The target is FAD assembly factor SdhE from Alphaproteobacteria.

Target sequence: MDDTRRSKLKFRAWRRGFRELDLLMGSFADQSLESMSQDGLDEFERLLDVPDWEIFAWLVGQEPVPDKHKGPVLDQLIGFRYAPRGG

Starting minibinder: GPEEERALRAYFARKVREVRGARTKREALAVKEEAYEEAKANGPKVMPMAFFDYVEMRHRIEELPQ

The two are predicted to dock like this:
Amino acid sequence: MDDTRRSKLKFRAWRRGFRELDLLMGSFADQSLESMSQDGLDEFERLLDVPDWEIFAWLVGQEPVPDKHKGPVLDQLIGFRYAPRGG
Amino acid sequence: GPEEERALRAYFARKVREVRGARTKREALAVKEEAYEEAKANGPKVMPMAFFDYVEMRHRIEELPQ
């Protein structure tokens, strides 16, 4: 069931254990995973396995993305503008 | 404590404004590097607190000319 995979990935994105990263990646997943191709879901799943401090460094621009992690989903995540709803 | 956290949040908000006002990637990167080193110097828990400030700085830097 494809919706089971997407729901499981959304759950994981919200629960990495790093609050600010949970907010960014969880919100991104809620907005984007329904429209992702299977290749996109594979990439997102690999991103969820990256240690928090490594992906933190990419997202804040402190370190370049290693070639093996480059991909369209990470590009979308880097460009994703997290904003809490209306406040 | 709460006063230190409030001061740090104000510091990073100020650095975001400085990056937003920069005219080149070089100027903005200098501000971001300064803020990143300040967070490192204050311990491992400060870096997570500034996460969204750094993300905002990165977005602005990518929009600026060389």

Every structure and outcome here is computed, and none rests on a binding measurement.

Arg58, on binder helix 3, rests against the target's Val60 and Gly61. Does mutating Arg58 to Leu send predicted binding up, send it down, or leave it flat?

Result: Down. The mutant cannot be placed reliably on the target, so its contacts offer no explanation. The starting design remains the running best.

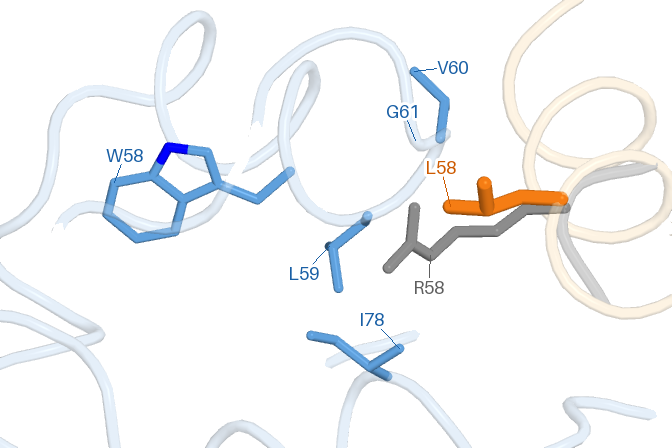
Arg58 to Leu, overlaid on the earlier design's pose, with the old side chain gray, the new one orange, and target residues including Val60 and Gly61 blue. Only one of the repeated predictions is pictured each time, with dashes for its possible hydrogen bonds; some don't hold up in repeat predictions, and the text doesn't count them.

Val55, on binder helix 3, only grazes the target's Leu59 and Val60. Would Val55 to Ile be expected to strengthen the binder's hold on the target or weaken it?

Result: Neither, and the mutation is dropped. Ile55 sits more snugly against both residues. Binder Phe51 gains target Phe18 while binder Arg58 loses target Gly61, so the changes may offset each other.

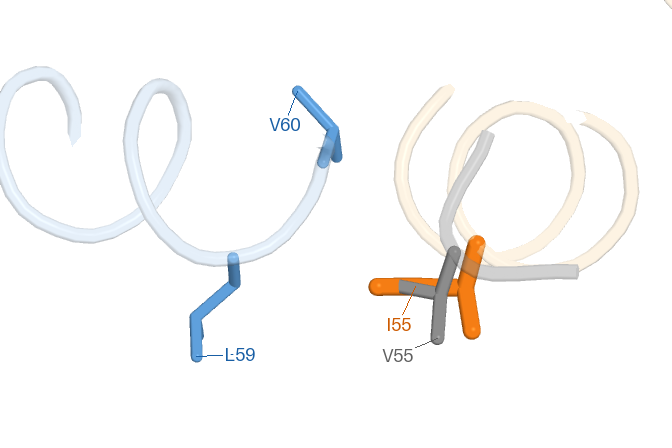
Val55 to Ile, beside target Leu59 and Val60.

His59, on binder helix 3, lies against the target's Gly79 and Arg81. If we mutate His59 to Asp, do we lose predicted affinity?

Result: Yes, it falls. An acid might seem a natural partner for arginine, but no dependable bound structure emerges and the cause stays unclear.

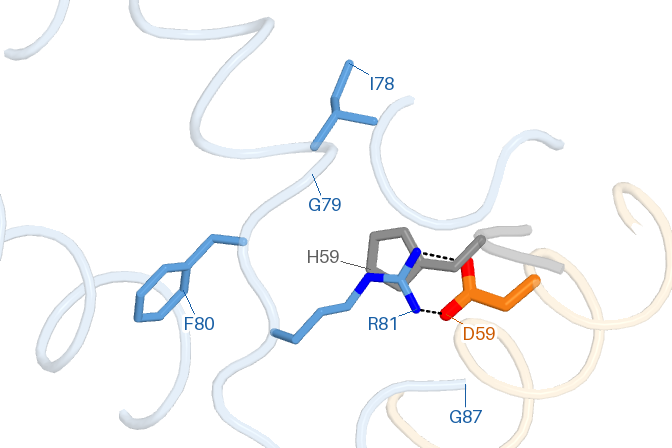
His59 to Asp, with target Ile78, Gly79, Phe80 and Arg81.

Binder Val55 still just brushes target Leu59 and Val60. Up, down or flat: how does Val55 to Leu affect modelled binding?

Result: Up, and this mutant becomes the running best. Leu55 meets target Val60, while binder Phe51 reaches target Phe18 and binder Arg58 reaches target Ile78. Since the equally large isoleucine brings no gain, leucine's shape probably matters more than its bulk.

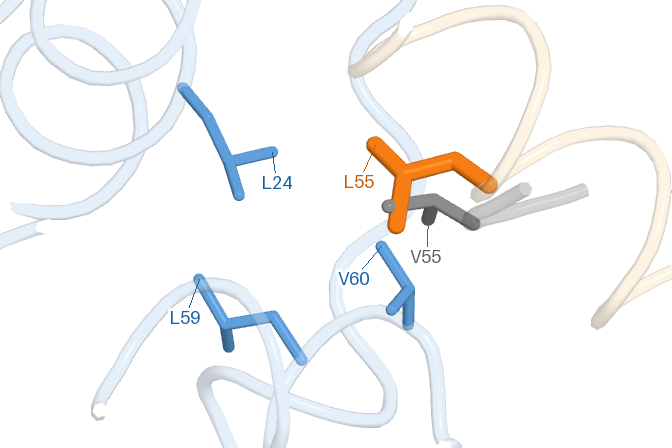
Val55 to Leu, with target Leu24, Leu59 and Val60.

Pro48, early in binder helix 3, touches the target's Phe18. Is Pro48 to Ala predicted to leave this design worse at binding the target, or better?

Result: Much better, and Ala48 joins Leu55 in the running best. Alanine keeps the Phe18 contact. Binder Pro44 now meets target Trp53 and Leu55 adds target Leu24 and Leu59, though binder Phe51 leaves Phe18. Removing proline may let the helix settle more closely along this hydrophobic surface.

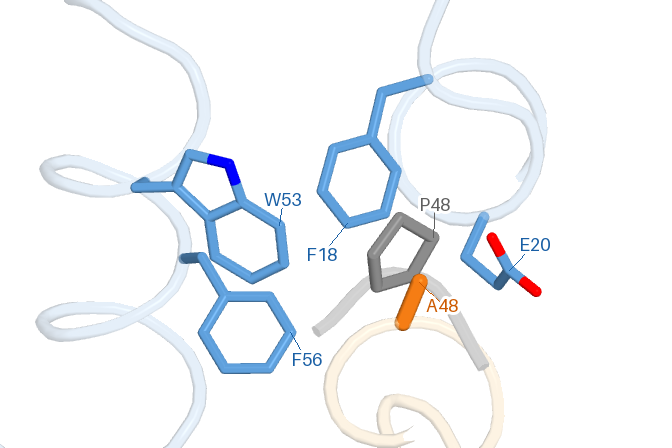
Pro48 to Ala, with target Phe18, Glu20, Trp53 and Phe56.

Lys32, on binder helix 2, donates a hydrogen bond to the backbone of target Val60. Does Lys32 to Arg cost computed affinity?

Result: Yes, a great deal. Arg32 keeps that bond, but binder Arg58 trades its hydrogen bond to the backbone of target Ile78 for one to target Trp58. The broader charged group may disturb the local fit, although the contacts hardly explain so large a loss.

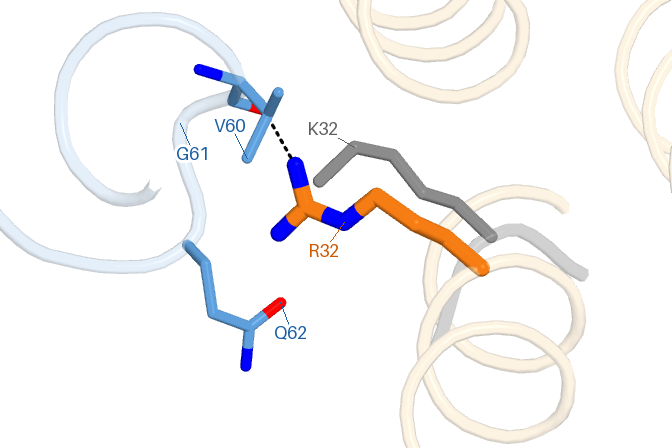
Lys32 to Arg, near target Val60, Gly61 and Gln62.

Asp53, on binder helix 3, has no lasting contact with the target. With Asp53 to Ser, is predicted binding up, down or flat?

Result: Flat, so Asp53 stays. Serine does not engage the target either, which probably explains why the lost charge matters little.

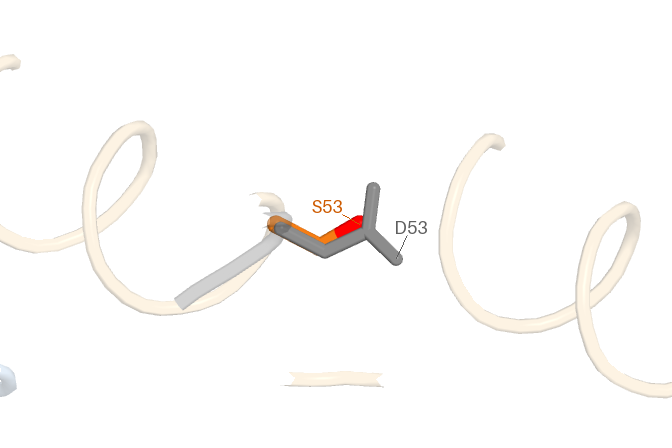
Asp53 to Ser, with no target residue near enough to show.

In the running best, binder Arg58 hydrogen-bonds to the backbones of target Leu59 and Ile78, and lies against these residues, Val60 and Gly61. In this setting, would modelled binding be worse with Arg58 to Leu, or better?

Result: Far worse. Leu58 retains only the Val60 contact. Its short, nonpolar side chain cannot donate hydrogen bonds to backbone carbonyls, a likely reason for the loss.

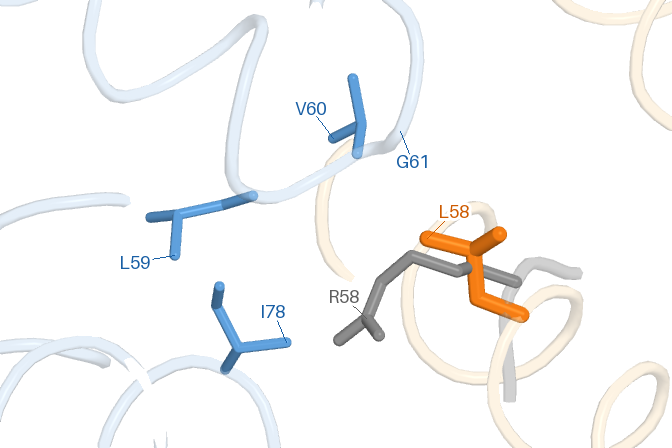
Arg58 to Leu, with target Leu59, Val60, Gly61 and Ile78.

Phe52, on binder helix 3, nestles against the target's Glu20, Leu23 and Tyr82. If we mutate Phe52 to Leu, is affinity expected to fall?

Result: Yes, steeply. Leu52 keeps Glu20 and Tyr82 but misses Leu23, and binder His59 loses its hydrogen bond to target Arg81. This patch seems to need the ring's reach as well as its hydrophobicity.

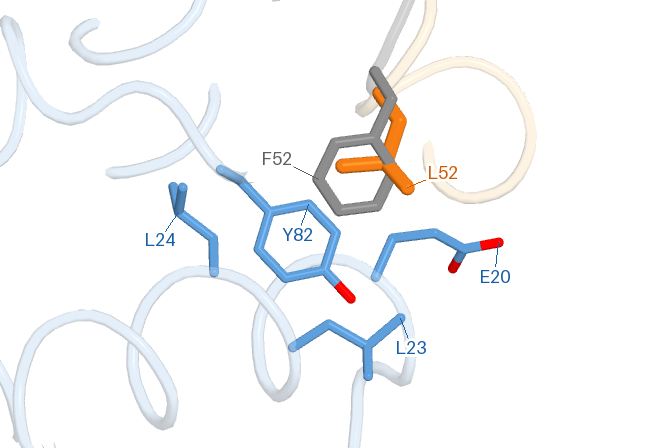
Phe52 to Leu, with target Glu20, Leu23, Leu24 and Tyr82.

Binder Arg58 bridges the backbones of target Leu59 and Ile78. Does Arg58 to Met move computed binding up, down or not at all?

Result: Sharply down. Met58 touches only target Val60. A long, flexible side chain does not rescue what leucine loses, suggesting that arginine's hydrogen-bonding tip is the important part.

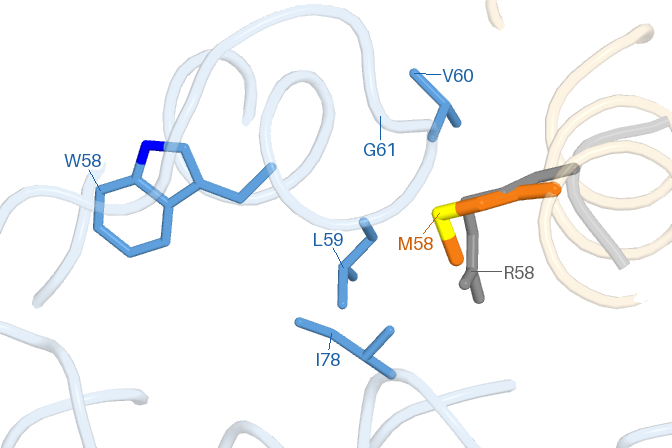
Arg58 to Met, with target Trp58, Leu59, Val60, Gly61 and Ile78.

Ala48, on binder helix 3, contacts target Phe18. Is Ala48 to Met predicted to make a better binder or a worse one?

Result: A much worse one. Met48 reaches target Trp53 and Phe56 as well as Phe18, but extra contact need not mean a better fit. With alanine also outperforming proline, the site appears to prefer a small, helix-friendly residue.

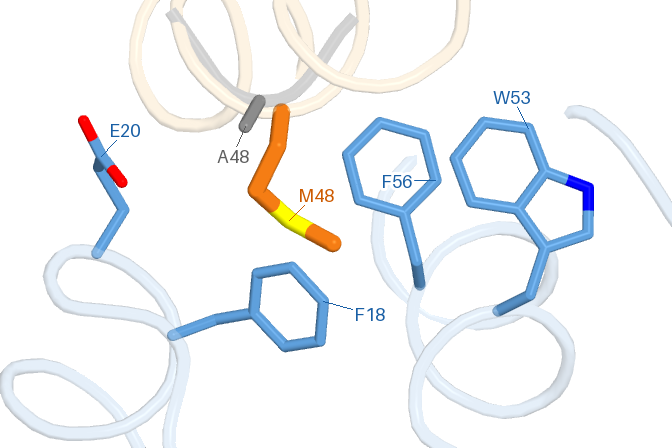
Ala48 to Met, with target Phe18, Glu20, Trp53 and Phe56.

Ala41, on binder helix 2, makes no persistent contact with the target. Do we lose predicted affinity with Ala41 to Glu?

Result: No, it is about the same, and the running best is unchanged. Glu41 also stays clear of the target, presumably leaving its charge in solvent.

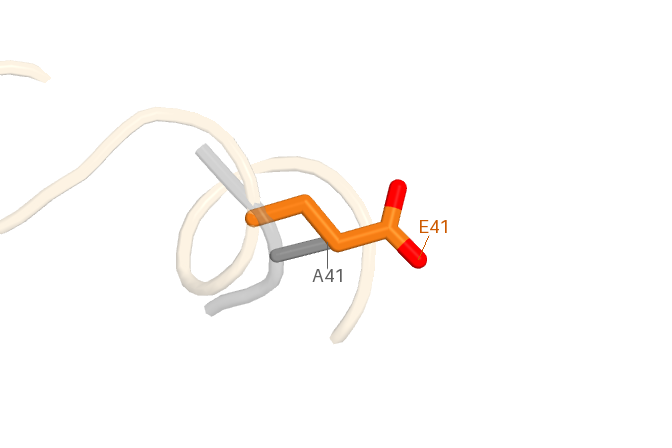
Ala41 to Glu, with no target residue close enough to draw.

The ring of binder Phe52 sits against target Glu20, Leu23 and Tyr82. Up, down or flat: what does Phe52 to Arg do to modelled binding?

Result: Far down. Arg52 gives up those partners for target Pro84 and forms no salt bridge with Glu20. Binder Leu55 also loses target Leu24, and binder Arg58 loses its packing against target Ile78. A charged side chain seems a poor substitute for the ring in this largely nonpolar patch.

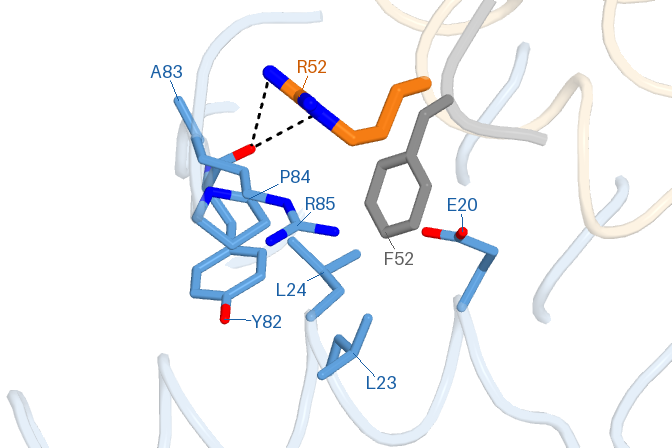
Phe52 to Arg, with target Glu20, Leu23, Leu24, Tyr82 and Pro84.

Binder His59 now both touches target Arg81 and hydrogen-bonds to it. Does His59 to Gly lower computed affinity?

Result: Yes, it drops. Gly59 has no stable hold on the target. Losing the Arg81 interaction is a plausible cause, and glycine may also loosen helix 3.

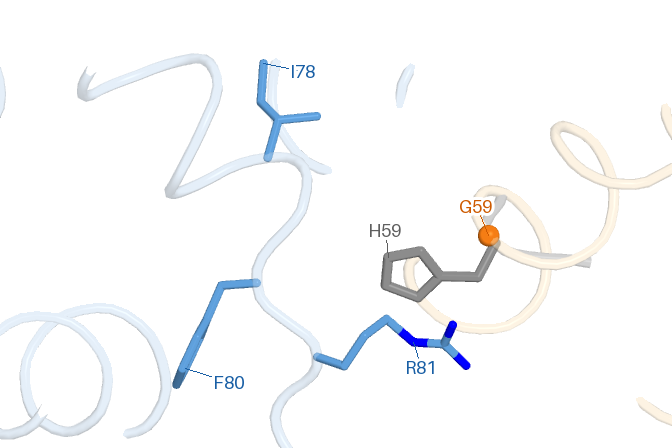
His59 to Gly, near target Ile78, Phe80 and Arg81.

Binder Lys32 hydrogen-bonds to the backbone of target Val60. Would Lys32 to Trp be expected to improve binding or worsen it?

Result: Worsen it greatly. Trp32 leans on target Val60 and Gln62, but the hydrogen bond is gone. Since arginine keeps the bond and still fares badly, lysine's slim shape may count alongside its amino group.

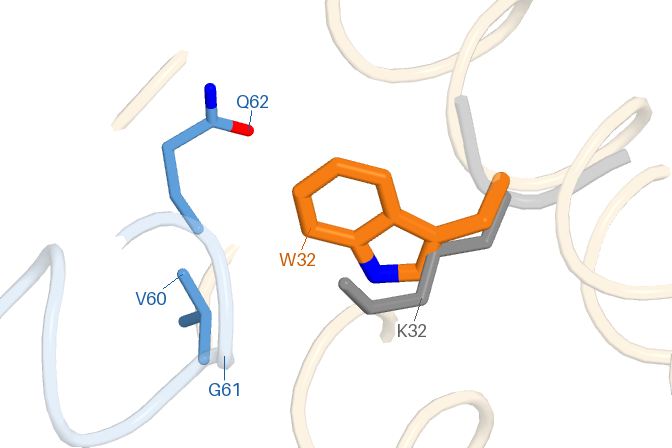
Lys32 to Trp, near target Val60, Gly61 and Gln62.

Glu33, on binder helix 2, forms a hydrogen bond with target Gln62. Is predicted binding up, down or flat after Glu33 to Asn?

Result: Flat, and Glu33 is retained. Asn33 also bonds to Gln62, so the negative charge appears dispensable.

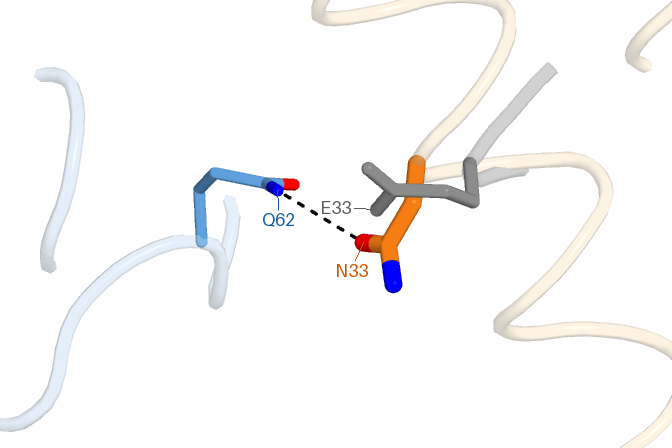
Glu33 to Asn, beside target Gln62.

Tyr54, on binder helix 3, presses against the target's Phe56 and Val60. With Tyr54 to Leu, would computed binding get worse or better?

Result: Better, and the mutant becomes the running best. Leu54 keeps both partners. Binder Phe52 gains target Leu24, binder His59 hydrogen-bonds to the backbone of target Ile78, and binder Arg58 moves its backbone bond from Ile78 to target Trp58. Binder Leu55 lets go of target Leu59 and Val60. The smaller side chain may allow the helix to seat itself more favorably.

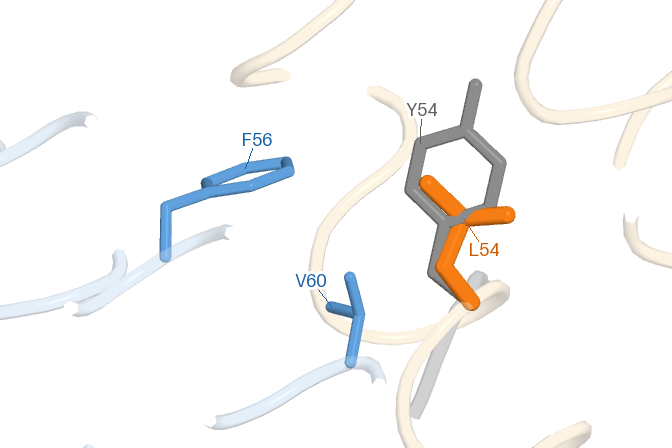
Tyr54 to Leu, beside target Phe56 and Val60.

Binder Leu54 contacts target Phe56 and Val60 from the middle of helix 3. If we mutate Leu54 to Pro, do we lose predicted affinity?

Result: Yes, heavily. The modelling finds no trustworthy binding arrangement. Proline lacks the backbone amide hydrogen that a helix relies on, so it probably distorts the main binding helix.

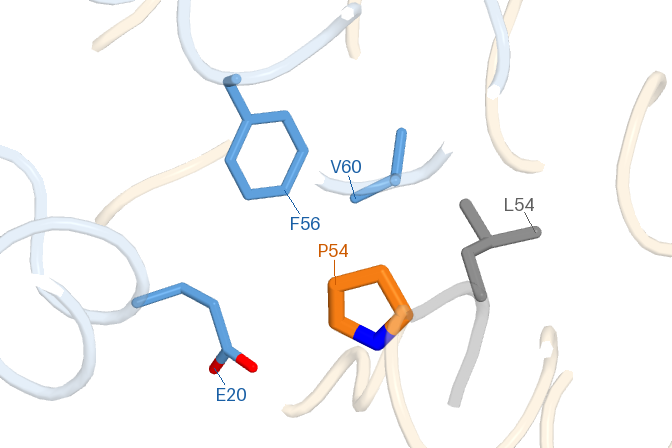
Leu54 to Pro, with target Glu20, Phe56 and Val60.

The best design overall carries Pro48 to Ala, Tyr54 to Leu and Val55 to Leu, and is predicted to bind far better than the start, with a confidently modelled interface.

Final sequence: GPEEERALRAYFARKVREVRGARTKREALAVKEEAYEEAKANGPKVMAMAFFDLLEMRHRIEELPQ

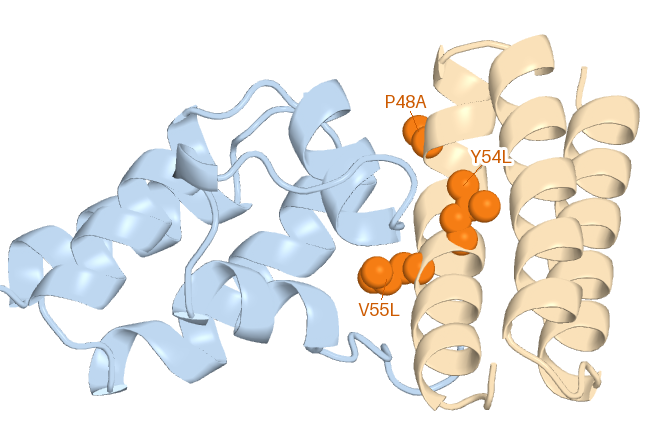
The final complex, with the target pale blue, the binder pale orange and the mutated side chains as orange spheres.

The predictions favor a binder whose helix 3 presents a well-fitted hydrophobic face. Binder Phe51, never mutated, lies against target Glu20, Leu21, Leu24, Phe56, Leu59 and Val60. Beside it, position 52 prefers phenylalanine for the patch around target Leu23 and Tyr82. Position 48 does best with a small alanine against target Phe18, and positions 54 and 55 with leucine. Binder Pro44 and Met47, both untested, cover target Trp53.

Around that face, the predictions favor particular polar side chains: binder Lys32 for the backbone of target Val60, binder Arg58 for the backbones of target Trp58 and Leu59, and binder His59 for target Ile78 and Arg81. Binder Glu63 adds an untested salt bridge to Arg81.

They disfavor proline at binder positions 48 and 54, bulkier residues at 32 and 48, leucine or arginine at 52, nonpolar replacements at 58, and aspartate or glycine at 59. The mutations tried at 33, 41 and 53 make little predicted difference.